The target was phytoene synthase from Asticcacaulis, and the binder was an 86-residue minibinder.

Target sequence: MTDIDTETVPRDEIVRLSANFIDDVQKREQVLAIFAFIELLRDVPARVSEPLLGDIRYTWWLEAIEEIAAGGKVRYHPLSAALEPLIREQGLDAEAFRTAIEAHRVLLDGKLSMRDALTVADHGAVLLIRQAARLLDAKADSETLAAPARFQALAALKAARLLRDEEAGEAEYRHLYREARAALKRVPTALLPLVLPSALAGDVWFGRTRGAFSVRARLLWAFVSGRI

Starting binder sequence: GLTKEEREEALRLAYAVYRERLANNPDFFTGKLEDMPPDQQFDYAVFAGEPVDDAEIERLLRQFAEQPGDSSAQRELRALLAKADR

Co-folded model of the target and the binder:
């Protein structure tokens, strides 16, 4: 956490590669900061051994977002500095960020049921991915992003071992995949980069790894075809 | 060391102290981490950033309690830690 450029980029290579399909460099960096924030929220349980400290860290972020929205202080963190202009100048909805932070608190209670995981995804990553959509095309309907964003978010939660094993099996995968595949046909081209990671979400769900070329080929195919 | 209940109360008190410092300091540092004053680096490490295990939590709470200040929350934190050391 020593350089704002390093801390505002997600560690997830699939997300970074997907963002390369955004032509405008500034918009790409802004989108990457939102994905880095999603990643940070998911990572809180792994960074603390004491659940109360994790809850305090979510409260820290909630208060940081509230202060940004009120025109107040910007707390020191590379992501708070990156998010401030998105909320104050680009008009992203601070309430969406507050909702996403609150949705993640349940991660501190242990592994999630599928029902709770869907709530975390829908009120967390999905909500913030729809905020990112406003940066790419403020007038586009982002509702079509919900299903593929949910699929990639659930795959990330499973890969982080935050889901109960008995609740995250083949049937759940197939349901998420089918809904994501169907909705992807309706995602506007300008918004596709936000949900290209869903093209690899099956591999993430099952713990499979691909070579770097294969990942890029899958992302390119999903981008040109609209298919996963 | 601290019981689980004592650690939880100490953490709540420490965050209350942090919020008071933030509220009462209009020029609270917002620059790069390595340029941050040592007491702000401490607050950041505990409340916003670095991985923290149980042994480090107790050490950091004691360091936090010894920082300058005389708020009600800080006095309570010091009293809690002093009682736990007996």
């Amino acid at each position: 956490m020593t350089d704002i450029d390093t801390e505002t980029v997600p560690r997830d290579e699939i997300v970074r590669l997907s963002a390369n399909f955004i032509d405008d460099v500034q918009k790409r960096e802004q989108v990457l900061a939102i994905f880095a924030f999603i990643e940070l929220l998911r990572d809180v349980p792994a960074r603390v051994s004491e659940p109360l400290l994790g809850d305090i860290r979510y409260t820290w972020w909630l208060e940081a977002i509230e202060e940004i929205a009120a025109g107040g202080k910007v707390r020191y963190h590379p992501l708070s500095a990156a998010l401030e202009p998105l909320i104050r100048e680009q008009g992203l909805d601070a309430e969406a960020f507050r909702t996403a932070i609150e949705a993640h608190r349940v991660l501190l209670d242990g592994k999630l049921s599928m029902r709770d995981a869907l709530t975390v995804a829908d009120h967390g990553a999905v909500l913030l991915i729809r905020q990112a959509a406003r940066l790419l095309d403020a007038k586009a309907d982002s509702e079509t992003l919900a299903a593929p964003a949910r699929f990639q978010a659930l795959a990330a939660l499973k890969a982080a071992r935050l889901l109960r094993d008995e609740e995250a099996g083949e049937a759940e995968y197939r349901h998420l995949y089918r809904e994501a595949r169907a909705a992807l046909k309706r995602v506007p081209t300008a918004l596709l980069p936000l949900v290209l990671p869903s093209a690899l979400a099956g591999d993430v769900w099952f713990g499979r790894t691909r070579g770097a070329f294969s990942v890029r080929a899958r992302l390119l195919w999903a981008f040109v075809s609209g298919r996963i | 060391g601290l019981t689980k209940e004592e650690r939880e109360e100490a953490l709540r008190l420490a965050y209350a102290v942090y919020r008071e410092r933030l509220a009462n300091n209009p020029d609270f540092f917002t620059g790069k981490l390595e340029d941050m004053p040592p007491d702000q680096q401490f607050d950041y490490a505990v409340f916003a950033g670095e991985p923290v295990d149980d042994a480090e939590i107790e050490r950091l709470l004691r360091q936090f309690a010894e920082q300058p200040g005389d708020s009600s929350a800080q006095r309570e934190l010091r009293a809690l830690l002093a009682k736990a050391d007996r």

All structures and outcomes below came from a structural model, so they are plausible predictions that no experiment has checked.

Design 1 introduced Y15K, L22Q and G49W into the starting binder, which served as the parent. In helix 1, Y15 had packed against target I56, W60 and E63 and hydrogen-bonded to E63 and R75, while L22 had touched target K73 and R75. The backbone of loop residue G49 had bonded to target R57. Predicted affinity decreased sharply, and the binder could not be placed reliably. Losing the tyrosine ring or crowding the glycine site could each explain this.

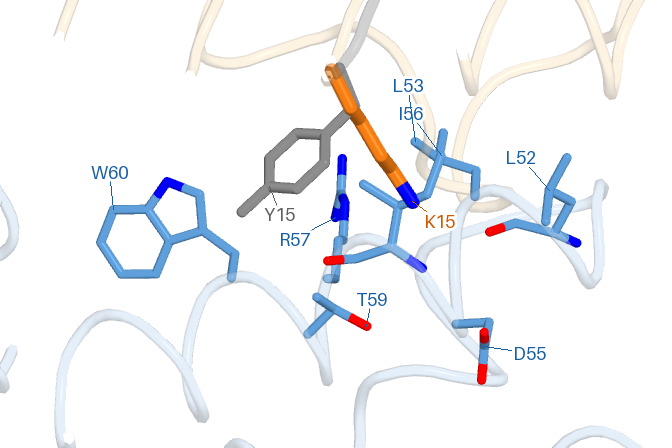
Y15K laid onto the parent's pose near target I56, R57 and W60, with the old side chain gray, the new one orange and target residues blue. Only one of the repeated predictions is pictured each time, with dashes for its possible hydrogen bonds; the description keeps to bonds found in a majority of the models.

Design 2 combined P26F, at a loop position without lasting target contact, with F47L in helix 2, where the phenylalanine had rested on target L53 and I56. Computed binding went down steeply, leaving no dependable pose. Leucine may have covered this hydrophobic patch less fully, or the loop may have needed the rigidity of proline.

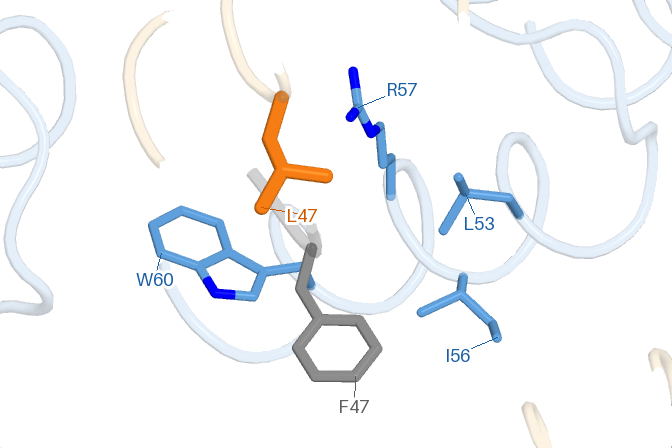
F47L overlaid on the parent's pose, with target L53, I56, R57 and W60.

Design 3 carried R7Y and Y44D. R7, in helix 1, had formed a salt bridge with target E50, and Y44, in helix 2, had packed against target Y76 and H77. The pair was expected to hurt badly, and the binding mode became uncertain. Tyrosine could not replace the charge pairing, and aspartate offered little surface to the two target rings, so either change may have contributed.

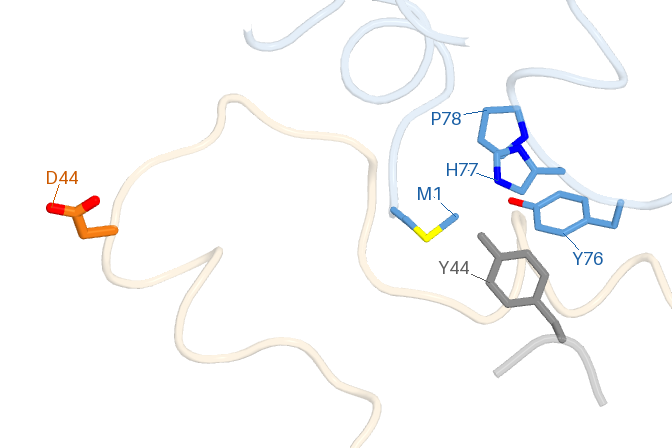
Y44D superimposed on the parent's pose beside target Y76, H77 and P78.

Design 4 altered neighboring loop residues with K32F and L33V. K32 had only grazed target Y76, whereas L33 had packed against it and bonded to it through the backbone. This design was far inferior by the score and had no well-defined pose. An exposed phenylalanine next to a β-branched valine might have reshaped the loop.

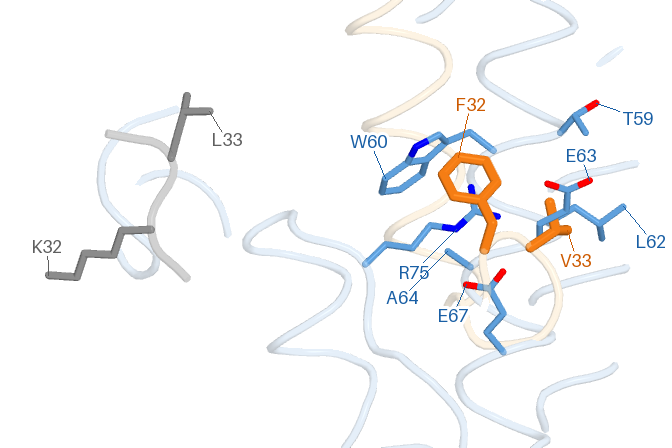
K32F and L33V laid onto the parent's pose, with target W60, E63, E67 and R75.

Design 5 paired L22R in helix 1 with E50P in the loop after helix 2. L22 had lain against target R75 and made a backbone hydrogen bond to K73; binder E50 had made one to target R57. Predicted affinity increased, and this design became the parent. R22 still packed on target R75, despite their like charges, and added a salt bridge to E63, while P50 only brushed R57. Binder D27, T30 and G31 gained bonds to target K73, Y76 and V74, respectively, although binder L33 and Y44 left Y76 and Y15 lost its bond to R75. The new charge pairs and a stiffer loop were both plausible sources of the gain.

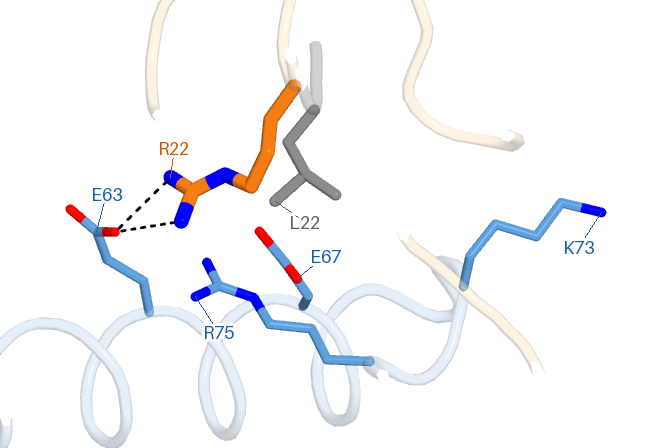
L22R among target E63, E67, K73 and R75.

Design 6 made the changes L33K, P50E and I57A. Loop residue L33 had now been resting on target P78, while P50 and helix 3 residue I57 had made glancing contact with target R57 and L53, respectively. Computed binding fell a long way, with no reliable placement. The starting binder had docked with glutamate at position 50, so the loss of hydrophobic bulk at 33 or 57 seemed the likelier cause.

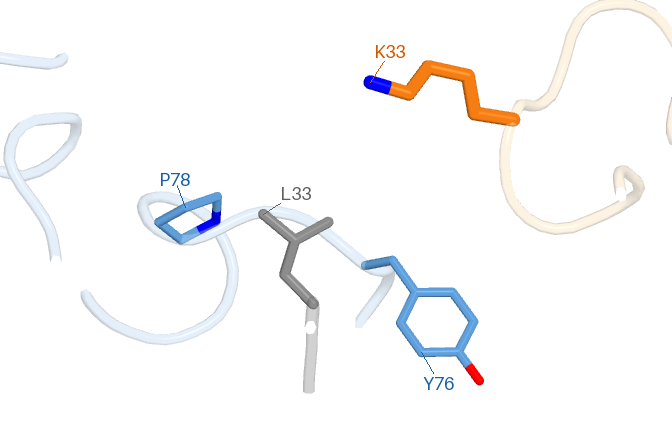
L33K overlaid on the parent's pose near target Y76 and P78.

Design 7 introduced T30F and G31K into the loop after helix 1. T30 had packed along target K73, V74 and R75 and bonded to Y76 through its backbone, and G31 had paired backbone to backbone with V74. The changes were expected to hurt severely, and no convincing complex emerged. Two larger side chains may have kept this loop from lying close to the target.

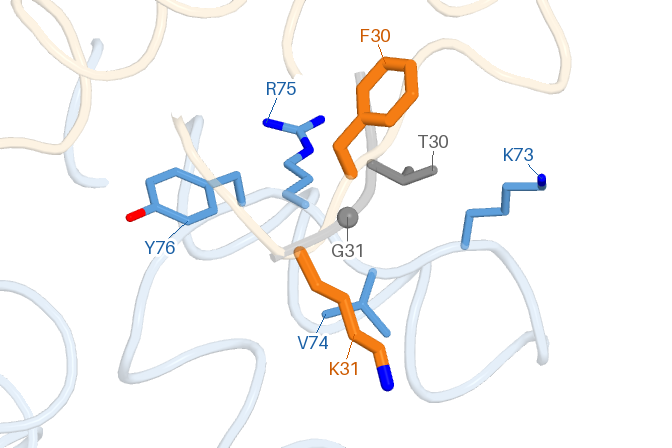
T30F and G31K alongside target K73, V74, R75 and Y76.

Design 8 combined L11W and G49E. L11, in helix 1, had packed against target L53, and the G49 backbone had bonded to target R57. Predicted affinity dropped greatly, and the pose was unresolved. Tryptophan may have been too large for the leucine's site. Position 49 may also have required a backbone shape that only glycine adopts easily, which would fit design 1.

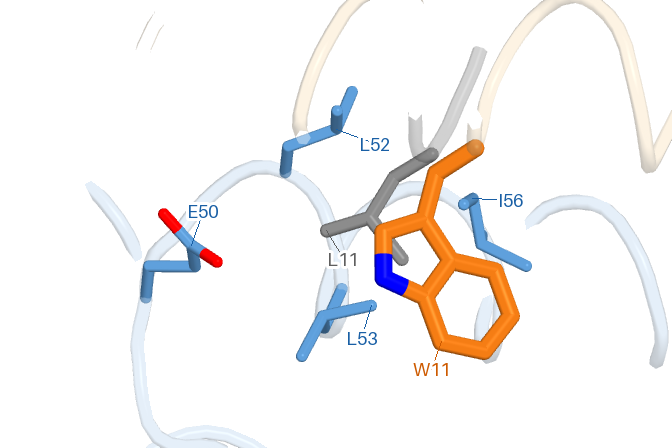
L11W near target E50, L52, L53 and I56.

Design 9 carried M36Y, V46L and V52I. Loop residue M36 had packed on target Y76, V46 in helix 2 had bonded to target R57 through its backbone, and loop residue V52 had no persistent contact in this parent. The design was superior by the score and replaced the parent. Y36 stayed on target Y76, and L46 kept the R57 bond while reaching L53. I52 packed on target V48 and paired with the backbones of R47 and S49. Elsewhere, binder K4 gained a salt bridge to target E50, and binder Y15 and L33 recovered their contacts with R75 and Y76. Binder R22 lost its salt bridge to target E63, and T30 loosened. Slightly larger aliphatic side chains probably filled the interface better, though no change was tested alone.

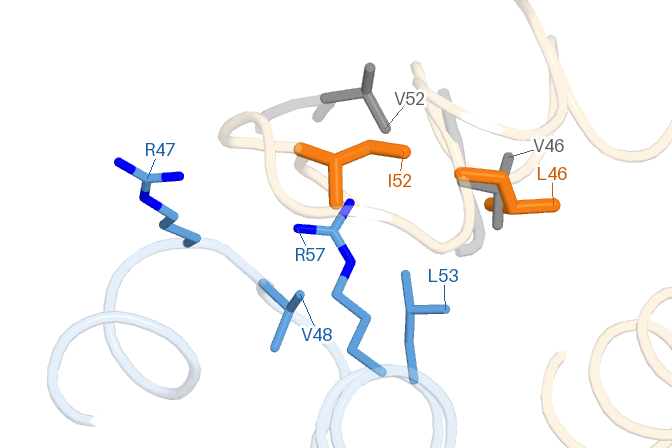
V46L and V52I with target R47, V48, L53 and R57.

Design 10 paired L33P with D54N. L33 had packed against target I4 and Y76, and D54, in helix 3, had hydrogen-bonded to target S49 through both backbone and side chain. Computed binding went up, making this the new parent. P33 packed on target Y76, and N54 preserved both bonds to S49. Binder Y44 returned to target Y76 as Y36 left it, and F47 lost contact with target L53. Proline may have steadied the loop while keeping a nonpolar surface, and asparagine removed a negative charge from the vicinity of target E50.

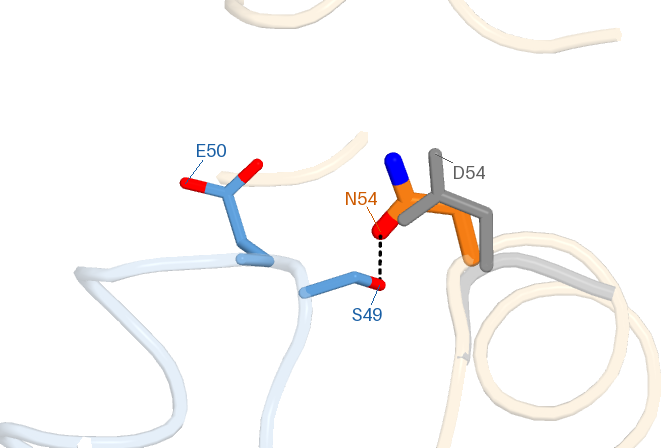
D54N beside target S49 and E50.

Design 11 introduced Y18F, G31K and A79E. In helix 1, Y18 had both packed against and hydrogen-bonded to target W60. G31 by now only skimmed target Y76, and A79, in helix 4, had no regular contact. Predicted affinity was essentially unchanged, and the parent was kept. F18 packed on target W60 and R75, K31 stayed marginal and E79 remained off the interface, while a few contacts elsewhere were exchanged. The ring at position 18 apparently mattered more than its hydroxyl. Lysine was tolerated at 31, pointing to T30F or the earlier loop arrangement as the difficulty in design 7.

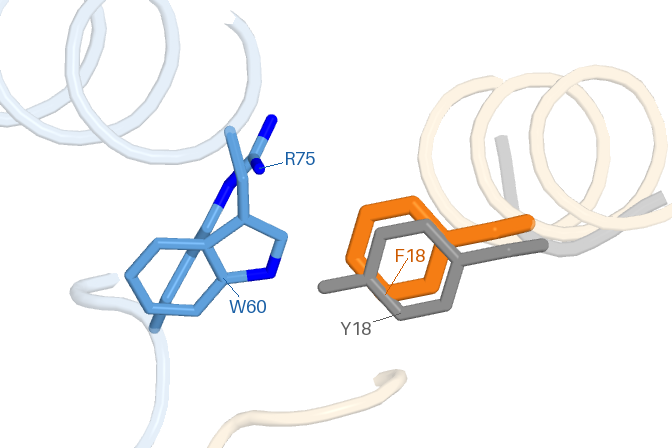
Y18F with target W60 and R75.

Design 12 made the changes Y15K, F29L and A45L. Y15 had held its contacts with target I56, W60, E63 and R75. Loop residue F29 had packed on target Y76 and paired with its backbone, and the backbone of A45, in helix 2, had bonded to target R57. Computed binding went down drastically, and the model settled on no clear pose. As in design 1, lysine probably could not replace the broad tyrosine ring, although crowding at position 45 was also possible.

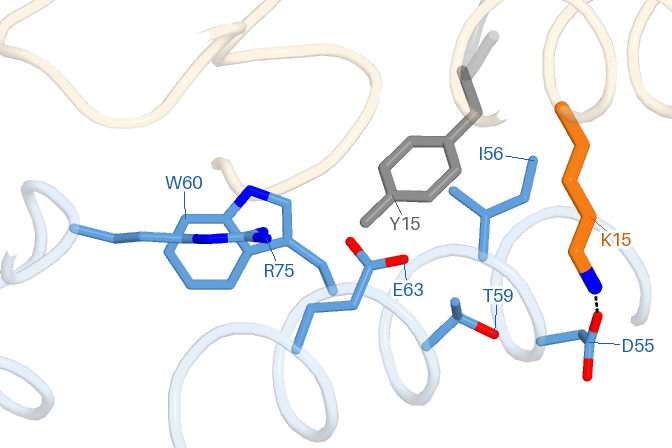
Y15K near target I56, W60, E63 and R75.

Design 13 combined Y44L and D53E. Y44 had packed against target Y76 and H77 and hydrogen-bonded to target E7, whereas loop residue D53 had scarcely reached target S49. By the score, the result was much inferior to the parent. L44 retained only the packing on target H77, and E53 remained peripheral. A new contact between binder T30 and target K73 did not compensate. The lost ring and hydroxyl at position 44 were the likely cause, consistent with design 3.

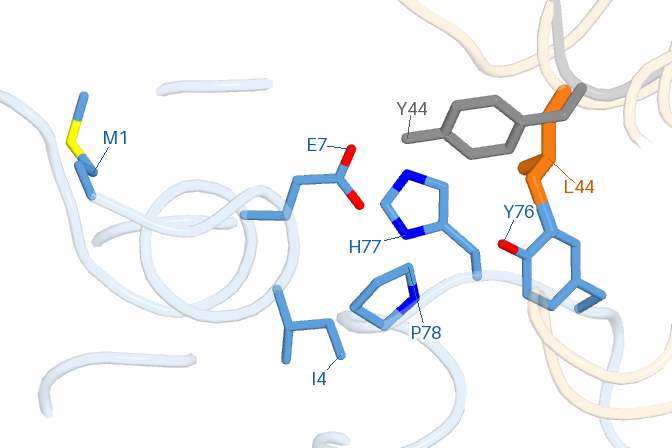
Y44L with target E7, Y76, H77 and P78.

Design 14 carried F29S and N54D. F29 had engaged target Y76 through its ring and backbone, and N54 had bonded twice to target S49. Predicted affinity decreased. S29 made no lasting contact, while D54 kept both bonds but placed its negative charge near target E50. Repulsion there, release of target Y76, or both could have accounted for the decline.

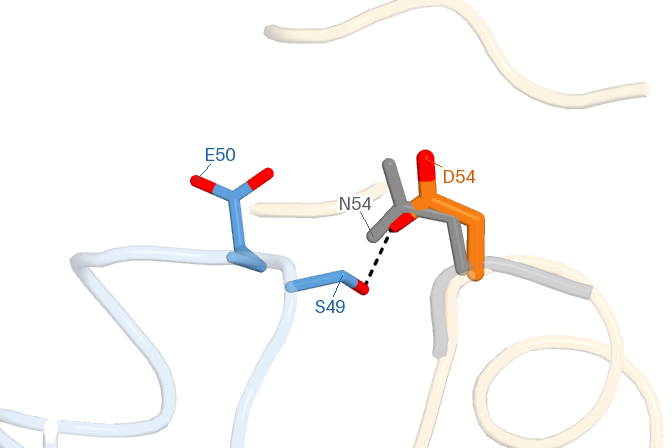
N54D next to target S49 and E50.

Design 15 introduced Y18F, N24A and F29S. Y18 had packed on and bonded to target W60, N24 in helix 1 had no consistent contact, and F29 had lain against target Y76. Computed binding stayed about level, so the parent remained. F18 again packed on target W60 and R75, and A24 stayed clear of the target. This time S29 kept the backbone pairing with target Y76. Binder R22 and T30 gained contacts around target E67 and K73, while P33 left Y76. The ring at 29 thus seemed dispensable when the backbone bond survived, which cast more suspicion on N54D in design 14.

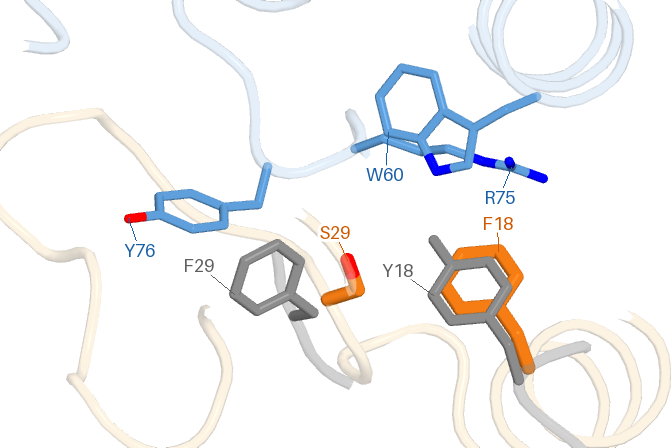
Y18F and F29S with target W60, R75 and Y76.

Design 16 paired Y15E with P50I. Y15 had spanned target I56, W60, E63 and R75, and the P50 backbone had bonded to target R57. These changes were expected to hurt greatly, and no trustworthy pose was found. Glutamate would have removed the aromatic packing and brought a like charge toward target E63, while isoleucine may have loosened the loop.

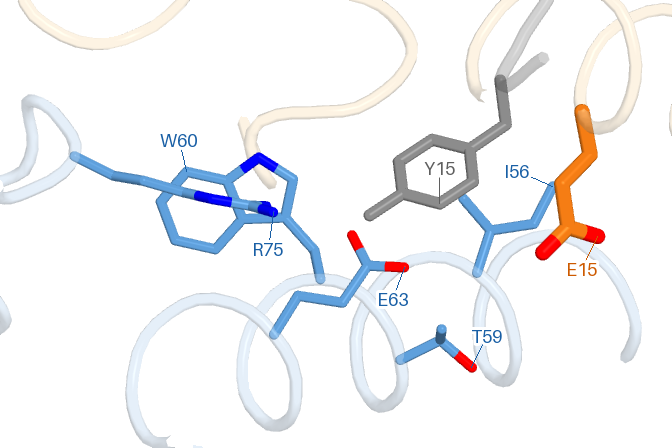
Y15E among target I56, W60, E63 and R75.

Design 17 combined D27Y, L46F and P50K. Loop residue D27 had formed a salt bridge with target K73, L46 had packed on target L53, and the backbones of L46 and P50 had both bonded to target R57. Predicted affinity decreased markedly. Y27 had no stable contact, and F46 no longer packed on L53. F46 and K50 kept their bonds to R57, but binder A45 and G49 lost theirs, and scattered new contacts did not make up for this. The broken salt bridge and the weakened hold on target R57 probably both contributed.

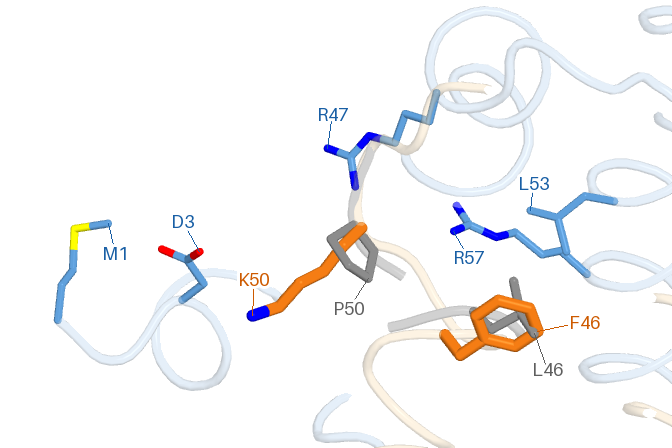
L46F and P50K near target R47, L53 and R57.

Design 18 made two loop changes, P26D and I52W. P26 had lightly touched target K73, and I52 had packed on target V48 and paired with the backbones of R47 and S49. The design was far inferior by the score. D26 formed no steady contact, and W52 merely grazed target R47, S49 and R57, although binder Y18 and R22 gained contacts with target R75 and K73. Tryptophan was probably too bulky to let the two backbones meet.

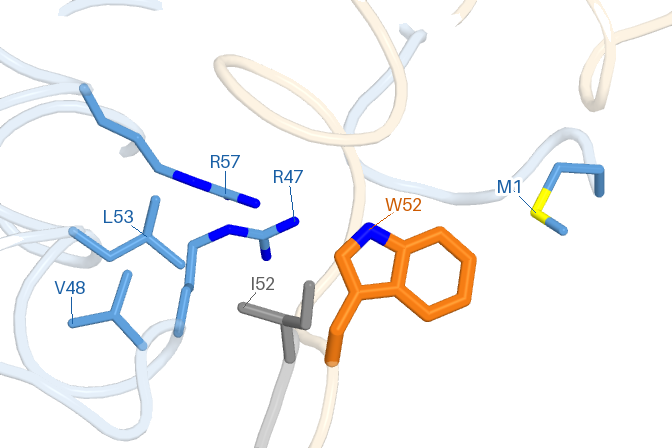
I52W with target R47, V48, L53 and R57.

Design 10 was the best overall, carrying L22R, L33P, M36Y, V46L, E50P, V52I and D54N. It was far superior to the starting binder by the score, and its interface was predicted with confidence.

Final binder sequence: GLTKEEREEALRLAYAVYRERRANNPDFFTGKPEDYPPDQQFDYALFAGPPIDNAEIERLLRQFAEQPGDSSAQRELRALLAKADR

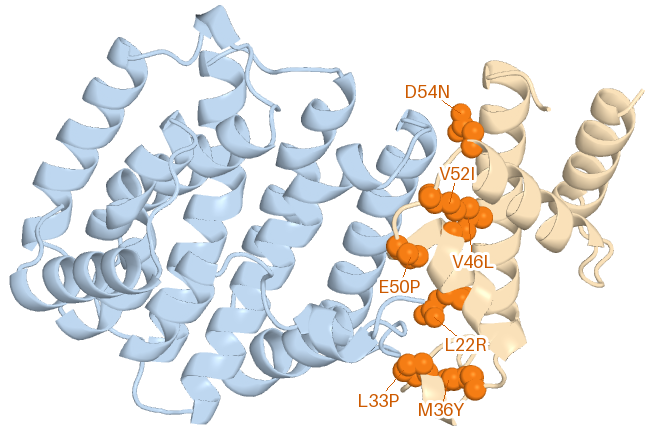
The final complex, with the target pale blue, the binder pale orange and side chains that differ from the start as orange spheres.

Overall, the predictions favored a hydrophobic center over target L53, I56 and W60, supplied by binder L11, Y15, L46 and F47 and by either tyrosine or phenylalanine at 18. They also favored binder Y44, which reached target E7, Y76 and H77, with P33 and the backbone of residue 29 holding Y76. Backbone bonds from binder A45, L46, G49 and P50 surrounded target R57, and a medium-sized aliphatic residue at 52 allowed pairing with target R47 and S49. At the rim, the preferred pattern was complementary charge: binder K4 and R7 against target E50, R19 against E63, R22 against E67 and D27 against K73, with neutral asparagine at binder position 54.

Because changes were always made in groups, individual effects remained inferences. With that caveat, the predictions argued against replacing the binder's tyrosines at 15 and 44, adding a side chain at 49, putting large aromatic residues at 11, 30, 46 or 52, and placing an acid at 54 near target E50.